Q: The target is a DUF4760 domain-containing protein from Pseudonocardiaceae, possibly just one domain of it: MGTVIAAGITAGFGGWAGGRLARRTQTEQHKFEREKAVVSRGRERADEAITALRFLQRHRAEVANWSNPAPEGELSQVQDEYERLGRAIEYLSEGSVRDQVELLYGAIGDAFIVVGFGEHEFNDAEQMIWSACREGVTILGRYIRDEPTPQYSDFLKALRQAYDSAHDDFEQYSHWLREPERDA

The starting design is a 65-residue minibinder: SKSDEVIVTIIQDEKEGTITLIIENLDGTIETYTWPLNYKNFVIVLLKIKEIEKKHPVRVISRKL

How does it sit on the target?

A: Every structure and outcome here is a computational prediction, not a measurement. The binder's helix supplies most of the interface. Its Y39, V43, L46 and L47 cover a largely hydrophobic surface that includes target F112, I113, F117, F170 and Y173, while its K50 forms a salt bridge with target D169. From the binder's strands, I10 and Q12 meet target L177, and V60 and S62 meet target W176.

Q: Call the best design at any point the parent sequence. How does a first step with the binder replacements I10L and L46W fare against it?

A: It is predicted to fare worse. Binder I10 rests on target L177, and L46 nestles among target F170, Y173, S174 and L177. The variant has no reliable pose, and this step cannot separate the two replacements. Neither is kept.

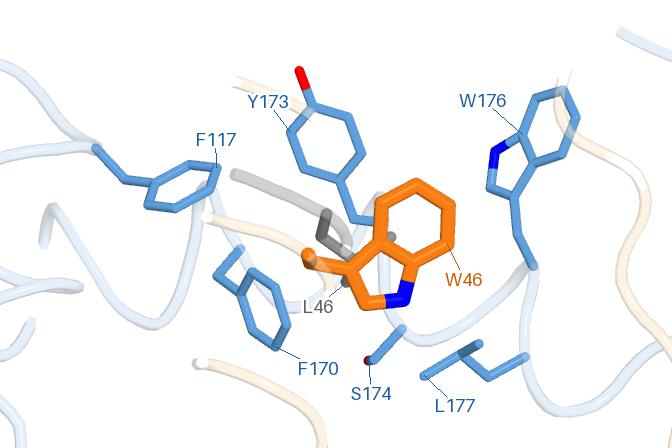
L46W is shown with the old side chain gray, the new one orange, and target residues including F170, Y173 and L177 blue. These views use one predicted model apiece and draw its polar contacts as dashes; only those that persist from model to model count as bonds in the text.

Q: Does K50Y damage binding to the target?

A: It doesn't; predicted binding improves, and Y50 joins the parent sequence. Lysine's salt bridge to target D169 and hydrogen bond to the G116 backbone give way to hydrogen bonds with D169 and the G118 backbone. Tyrosine also lies against target F117 and Y173, and its ring probably suits these aromatic neighbours better than a flexible lysine does.

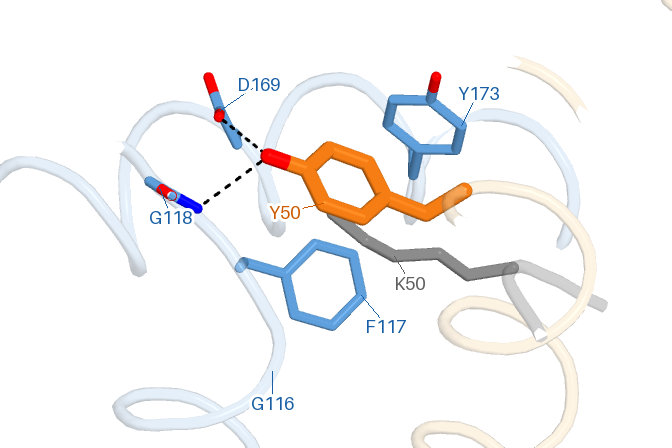
K50Y is shown with target G116, F117, G118, D169 and Y173.

Q: True or false: L46N with I49L would outperform the parent sequence.

A: False; it is expected to underperform badly, and both are dropped. In the parent, binder I49 touches target Y173 and W176, beside the patch that holds L46. The variant cannot be placed with confidence. Burying a polar asparagine there may be costly, though I49L could share the blame.

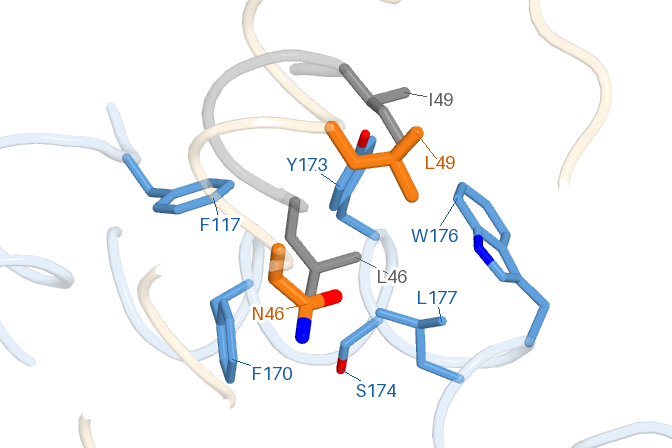
L46N and I49L are shown with target F170, Y173, W176 and L177.

Q: With L46W alone, does the binder become less sticky toward the target?

A: Yes, far less sticky in the prediction, so L46 stays. Leucine fits against target F170, Y173, S174 and L177, whereas tryptophan yields no dependable pose. Hydrophobicity alone seems insufficient here, perhaps because the site has no room for a double ring.

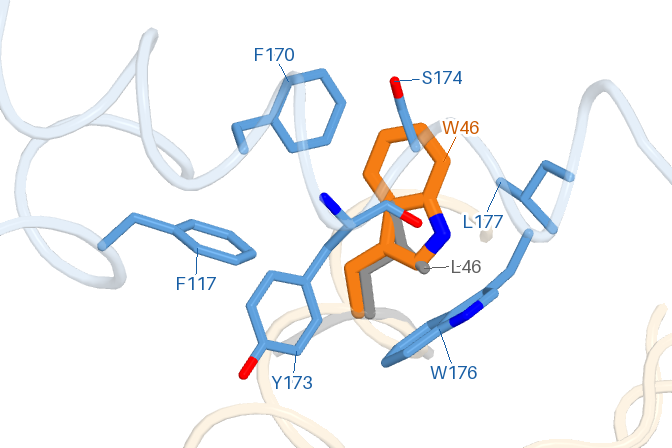
L46W is laid onto the earlier design's pose beside target F170, Y173, S174 and L177.

Q: Is E53N affinity-enhancing, affinity-reducing or affinity-neutral?

A: Affinity-enhancing, as modelled, and it is carried forward. Asparagine keeps glutamate's hydrogen bond to target Y173 and also settles against that residue. The pose shifts, and binder Y39 loses contact with target I113, while binder K40 loses a hydrogen bond to target N65. A shorter, neutral side chain may allow a closer fit at Y173.

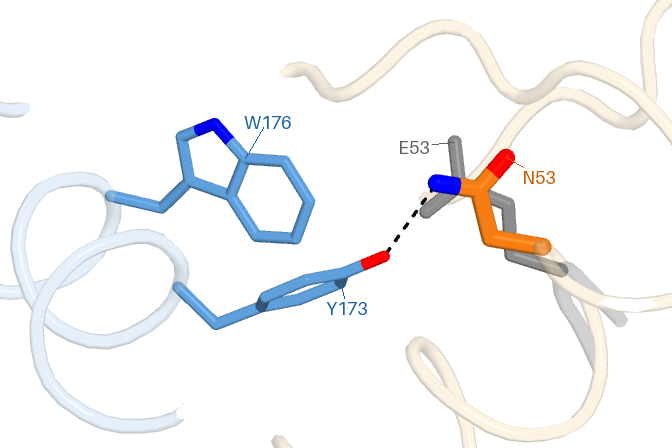
E53N is shown with target Y173 and W176.

Q: Should Y50W go into the parent sequence?

A: No; it is predicted to undermine binding severely. Tyrosine combines aromatic packing with hydrogen bonds to target G118 and D169, and the tryptophan variant has no trustworthy pose. Tryptophan is aromatic too, but its greater bulk and lack of a hydroxyl probably make it a poor substitute.

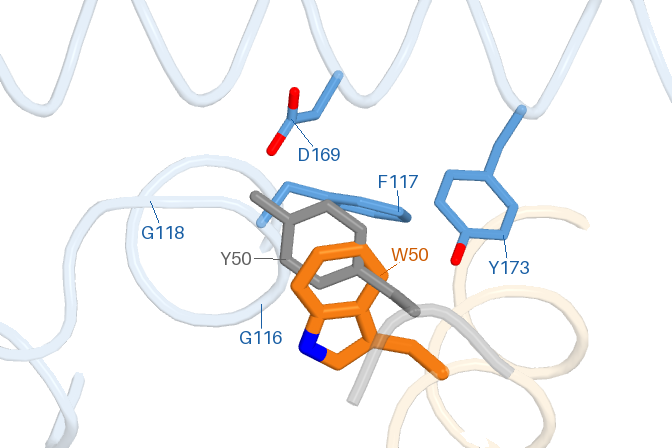
Y50W is shown with target F117, G118, D169 and Y173.

Q: How does Y50A fare compared with the parent sequence?

A: It fares far worse in the prediction and is set aside. Alanine still touches target F117 and Y173, but loses both hydrogen bonds and the packing against D169. A methyl group presumably fills little of the space that the ring occupies.

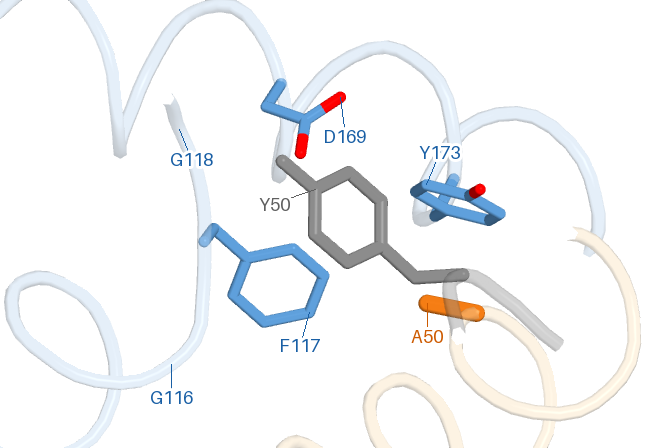
Y50A is shown with target F117, G118, D169 and Y173.

Q: Assess whether Y50K together with S62V damages binding.

A: It does; predicted binding suffers greatly, and neither is kept. In the parent, binder S62 hydrogen-bonds to the backbone of target W176 and touches P180. Valine has no hydroxyl, and lysine removes the ring that lies against target F117 and Y173. No convincing pose emerges, and either replacement could be responsible.

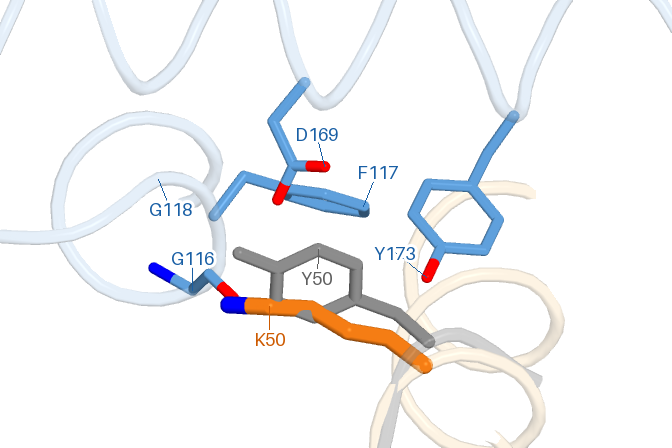
Y50K is shown with target F117, G118, D169 and Y173.

Q: True or false: V43I with E51N would outperform the parent sequence.

A: True, by the prediction, and both are carried forward. Binder I43 meets target F112, I113 and F170 just as valine does, perhaps filling that hydrophobic patch more fully. Binder E51 only grazes target G116, and N51 has no consistent partner. Since they arrive together, neither can claim the gain.

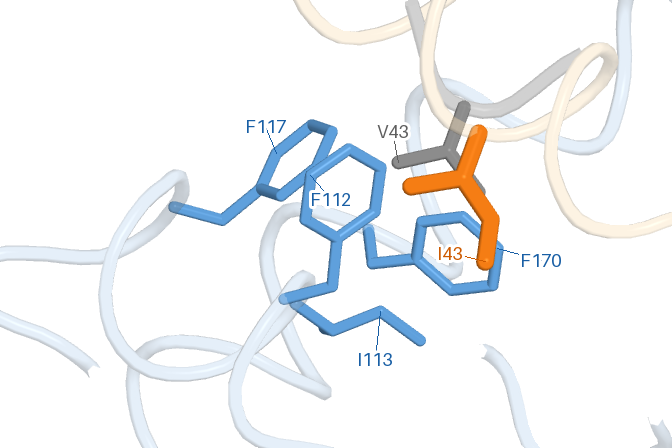
V43I is shown with target F112, I113, F117 and F170.

Q: With N38T, does the binder become less sticky?

A: Yes, it is modelled as less sticky, so N38 stays. This binder loop residue just brushes target P71, and threonine makes no lasting contact. Elsewhere, binder Y39 parts from target F170, and binder S62 loses its hydrogen bond to target W176. The loop may therefore influence how the rest of the binder sits.

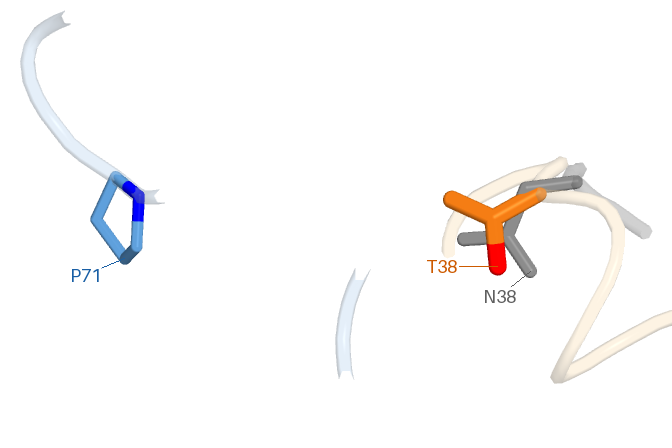
N38T is shown with target P71.

Q: How would you categorise I10R combined with Y50H?

A: Strongly affinity-reducing, as computed, so both are discarded. Arginine puts a charge where binder I10 meets the hydrophobic target L177, and histidine may be too short to reproduce tyrosine's bonds to target G118 and D169. Both explanations are tentative, since the replacements are paired and the pose is uncertain.

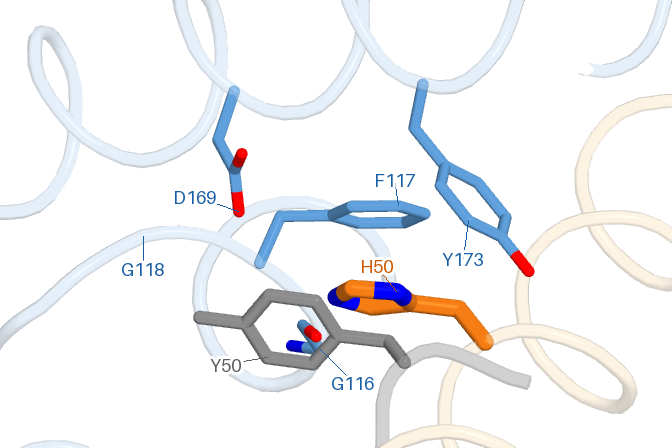
Y50H is shown with target F117, G118, D169 and Y173.

Q: Should Y50K on its own go into the parent sequence?

A: No; it is expected to weaken binding sharply. Lysine touches target F117 and Y173 and bonds to the G116 backbone again. However, tyrosine's bonds to target G118 and D169 disappear, and the starting design's salt bridge does not return. A positive charge seems unable to make up for the ring and hydroxyl.

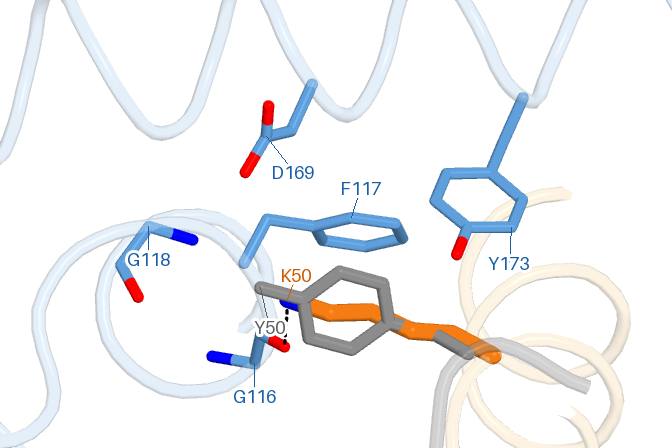
Y50K is shown with target G116, F117, G118, D169 and Y173.

Q: How does the variant with K40P and S62Y fare?

A: Far worse, according to the prediction, and neither is retained. Binder K40 bonds to the backbone of target N65 and leans on S67, while binder S62 bonds to the backbones of target W176 and E181. The variant's placement is unresolved. Proline could distort the helix, and tyrosine could crowd the strand's contacts.

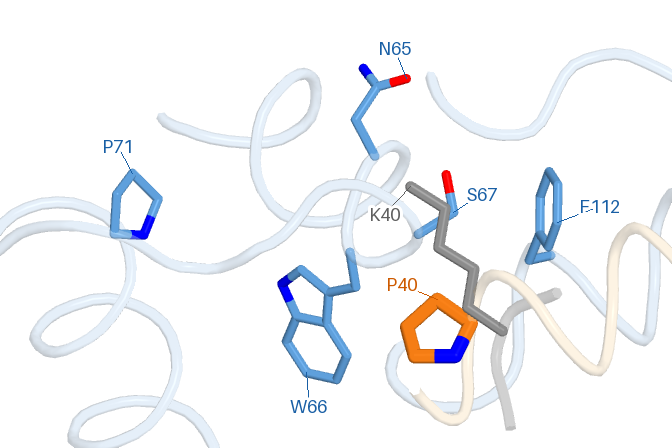
K40P is shown with target N65, W66 and S67.

Q: Does Y39W with L47I damage binding?

A: It does; modelled binding suffers, and the parent sequence stands. Binder Y39 reaches target N68, P69 and F170, whereas W39 keeps only F170. Binder I47 retains leucine's contacts with target G116 and F117. The lost loop contacts suggest a cost at position 39, but this step does not isolate it.

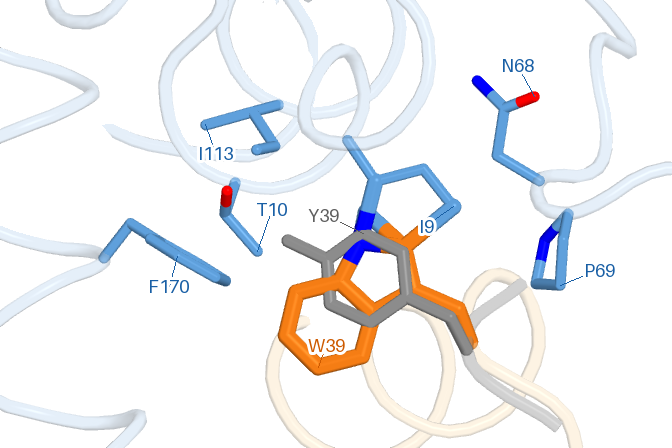
Y39W is shown with target N68, P69, I113 and F170.

Q: True or false: S62I would outperform the parent sequence.

A: False; it is predicted to underperform, so S62 stays. Isoleucine lies against target W176 and L177, but the hydrogen bonds to the W176 and E181 backbones vanish. Binder Q12 also loses its bond to the backbone of target L177. Hydrophobic packing apparently does not repay the loss of these polar links.

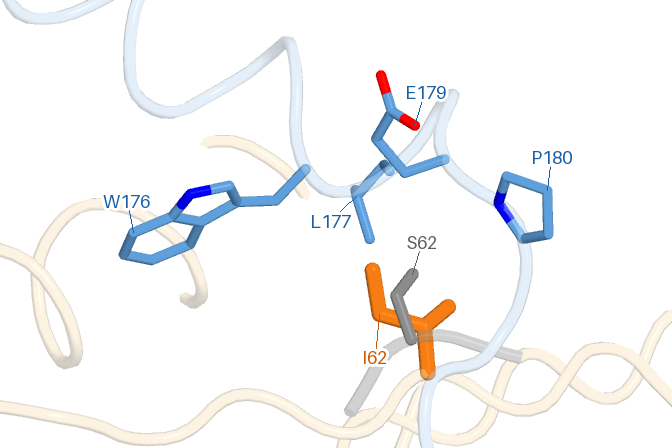
S62I is shown with target W176, L177, E179 and P180.

Q: With Y50Q, does the binder become less sticky?

A: Yes, much less sticky as computed, and Y50 remains. No credible pose is available to compare with tyrosine's contacts. Glutamine can form hydrogen bonds but offers no ring to target F117 and Y173, which suggests that polarity alone is not enough.

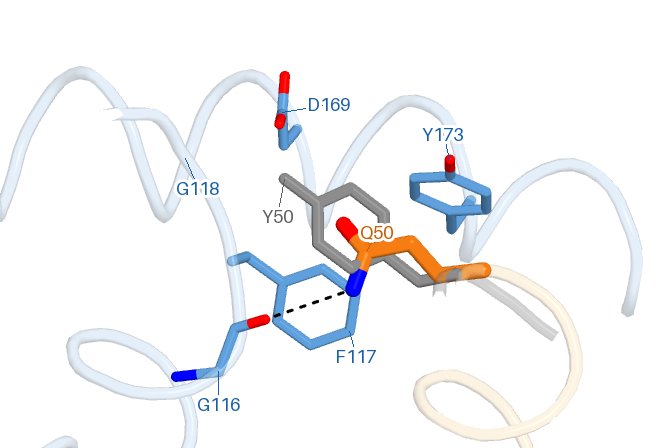
Y50Q is shown with target F117, G118, D169 and Y173.

Q: Does N38M count as affinity-enhancing, affinity-reducing or affinity-neutral?

A: It is predicted to be strongly affinity-reducing and is left out. Binder N38 hardly meets target P71, yet the methionine variant has no reliable pose. The contacts do not explain so large a loss. Since threonine also does worse, asparagine may support the shape of the binder's loop.

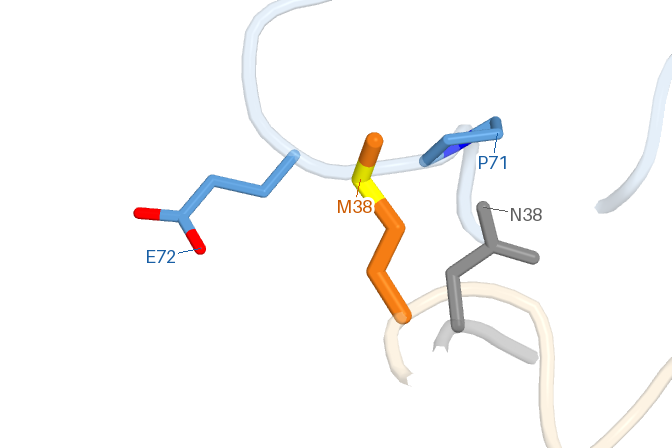
N38M is laid onto the earlier design's pose beside target P71 and E72.

Q: Should F42Q go into the parent sequence?

A: Yes; it is predicted to boost binding, and it is kept. Phenylalanine touches target F170, S174 and L177, while glutamine retains only L177. Binder Q12 gains packing against target L177, as does binder S62 against target W176, though binder L46 loses target F117. Removing the ring may let the strands settle more closely.

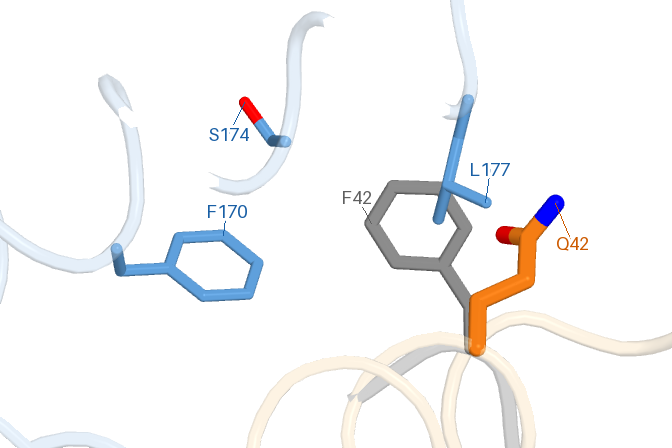
F42Q is shown with target F170, S174 and L177.

Q: Which design comes out best overall?

A: The one carrying F42Q, V43I, K50Y, E51N and E53N. It is predicted to bind far better than the start, with a confidently modelled interface. Its sequence is: SKSDEVIVTIIQDEKEGTITLIIENLDGTIETYTWPLNYKNQIIVLLKIYNINKKHPVRVISRKL

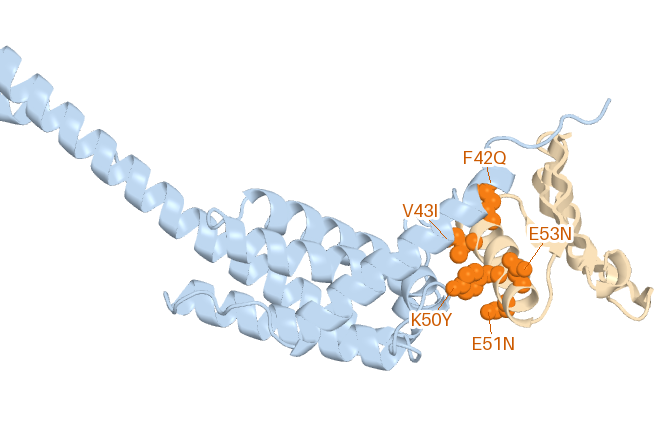
The whole final complex is shown with the target pale blue, the binder pale orange, and side chains that differ from the start as orange spheres.

Q: What does this target want from a binder?

A: The predictions favor tyrosine at binder position 50 over every alternative tried, with its ring against target F117 and Y173 and hydrogen bonds to G118 and D169. Nearby, the binder's aliphatic I43, L46, L47 and I49 cover the target's aromatic surface, although the gain with I43 is inseparable from E51N. Neutral amides are favored at binder positions 42 and 53, beside target L177 and Y173 respectively.

Around this core, binder Y39 and K40 meet the target stretch from N65 to P69. Binder I10, Q12 and V60 hold target W176 and L177, and a small serine at 62 allows hydrogen bonds to the target's backbone. The predictions argue against tryptophan at 46, isoleucine at 62, and threonine or methionine in place of N38, however little that residue touches the target.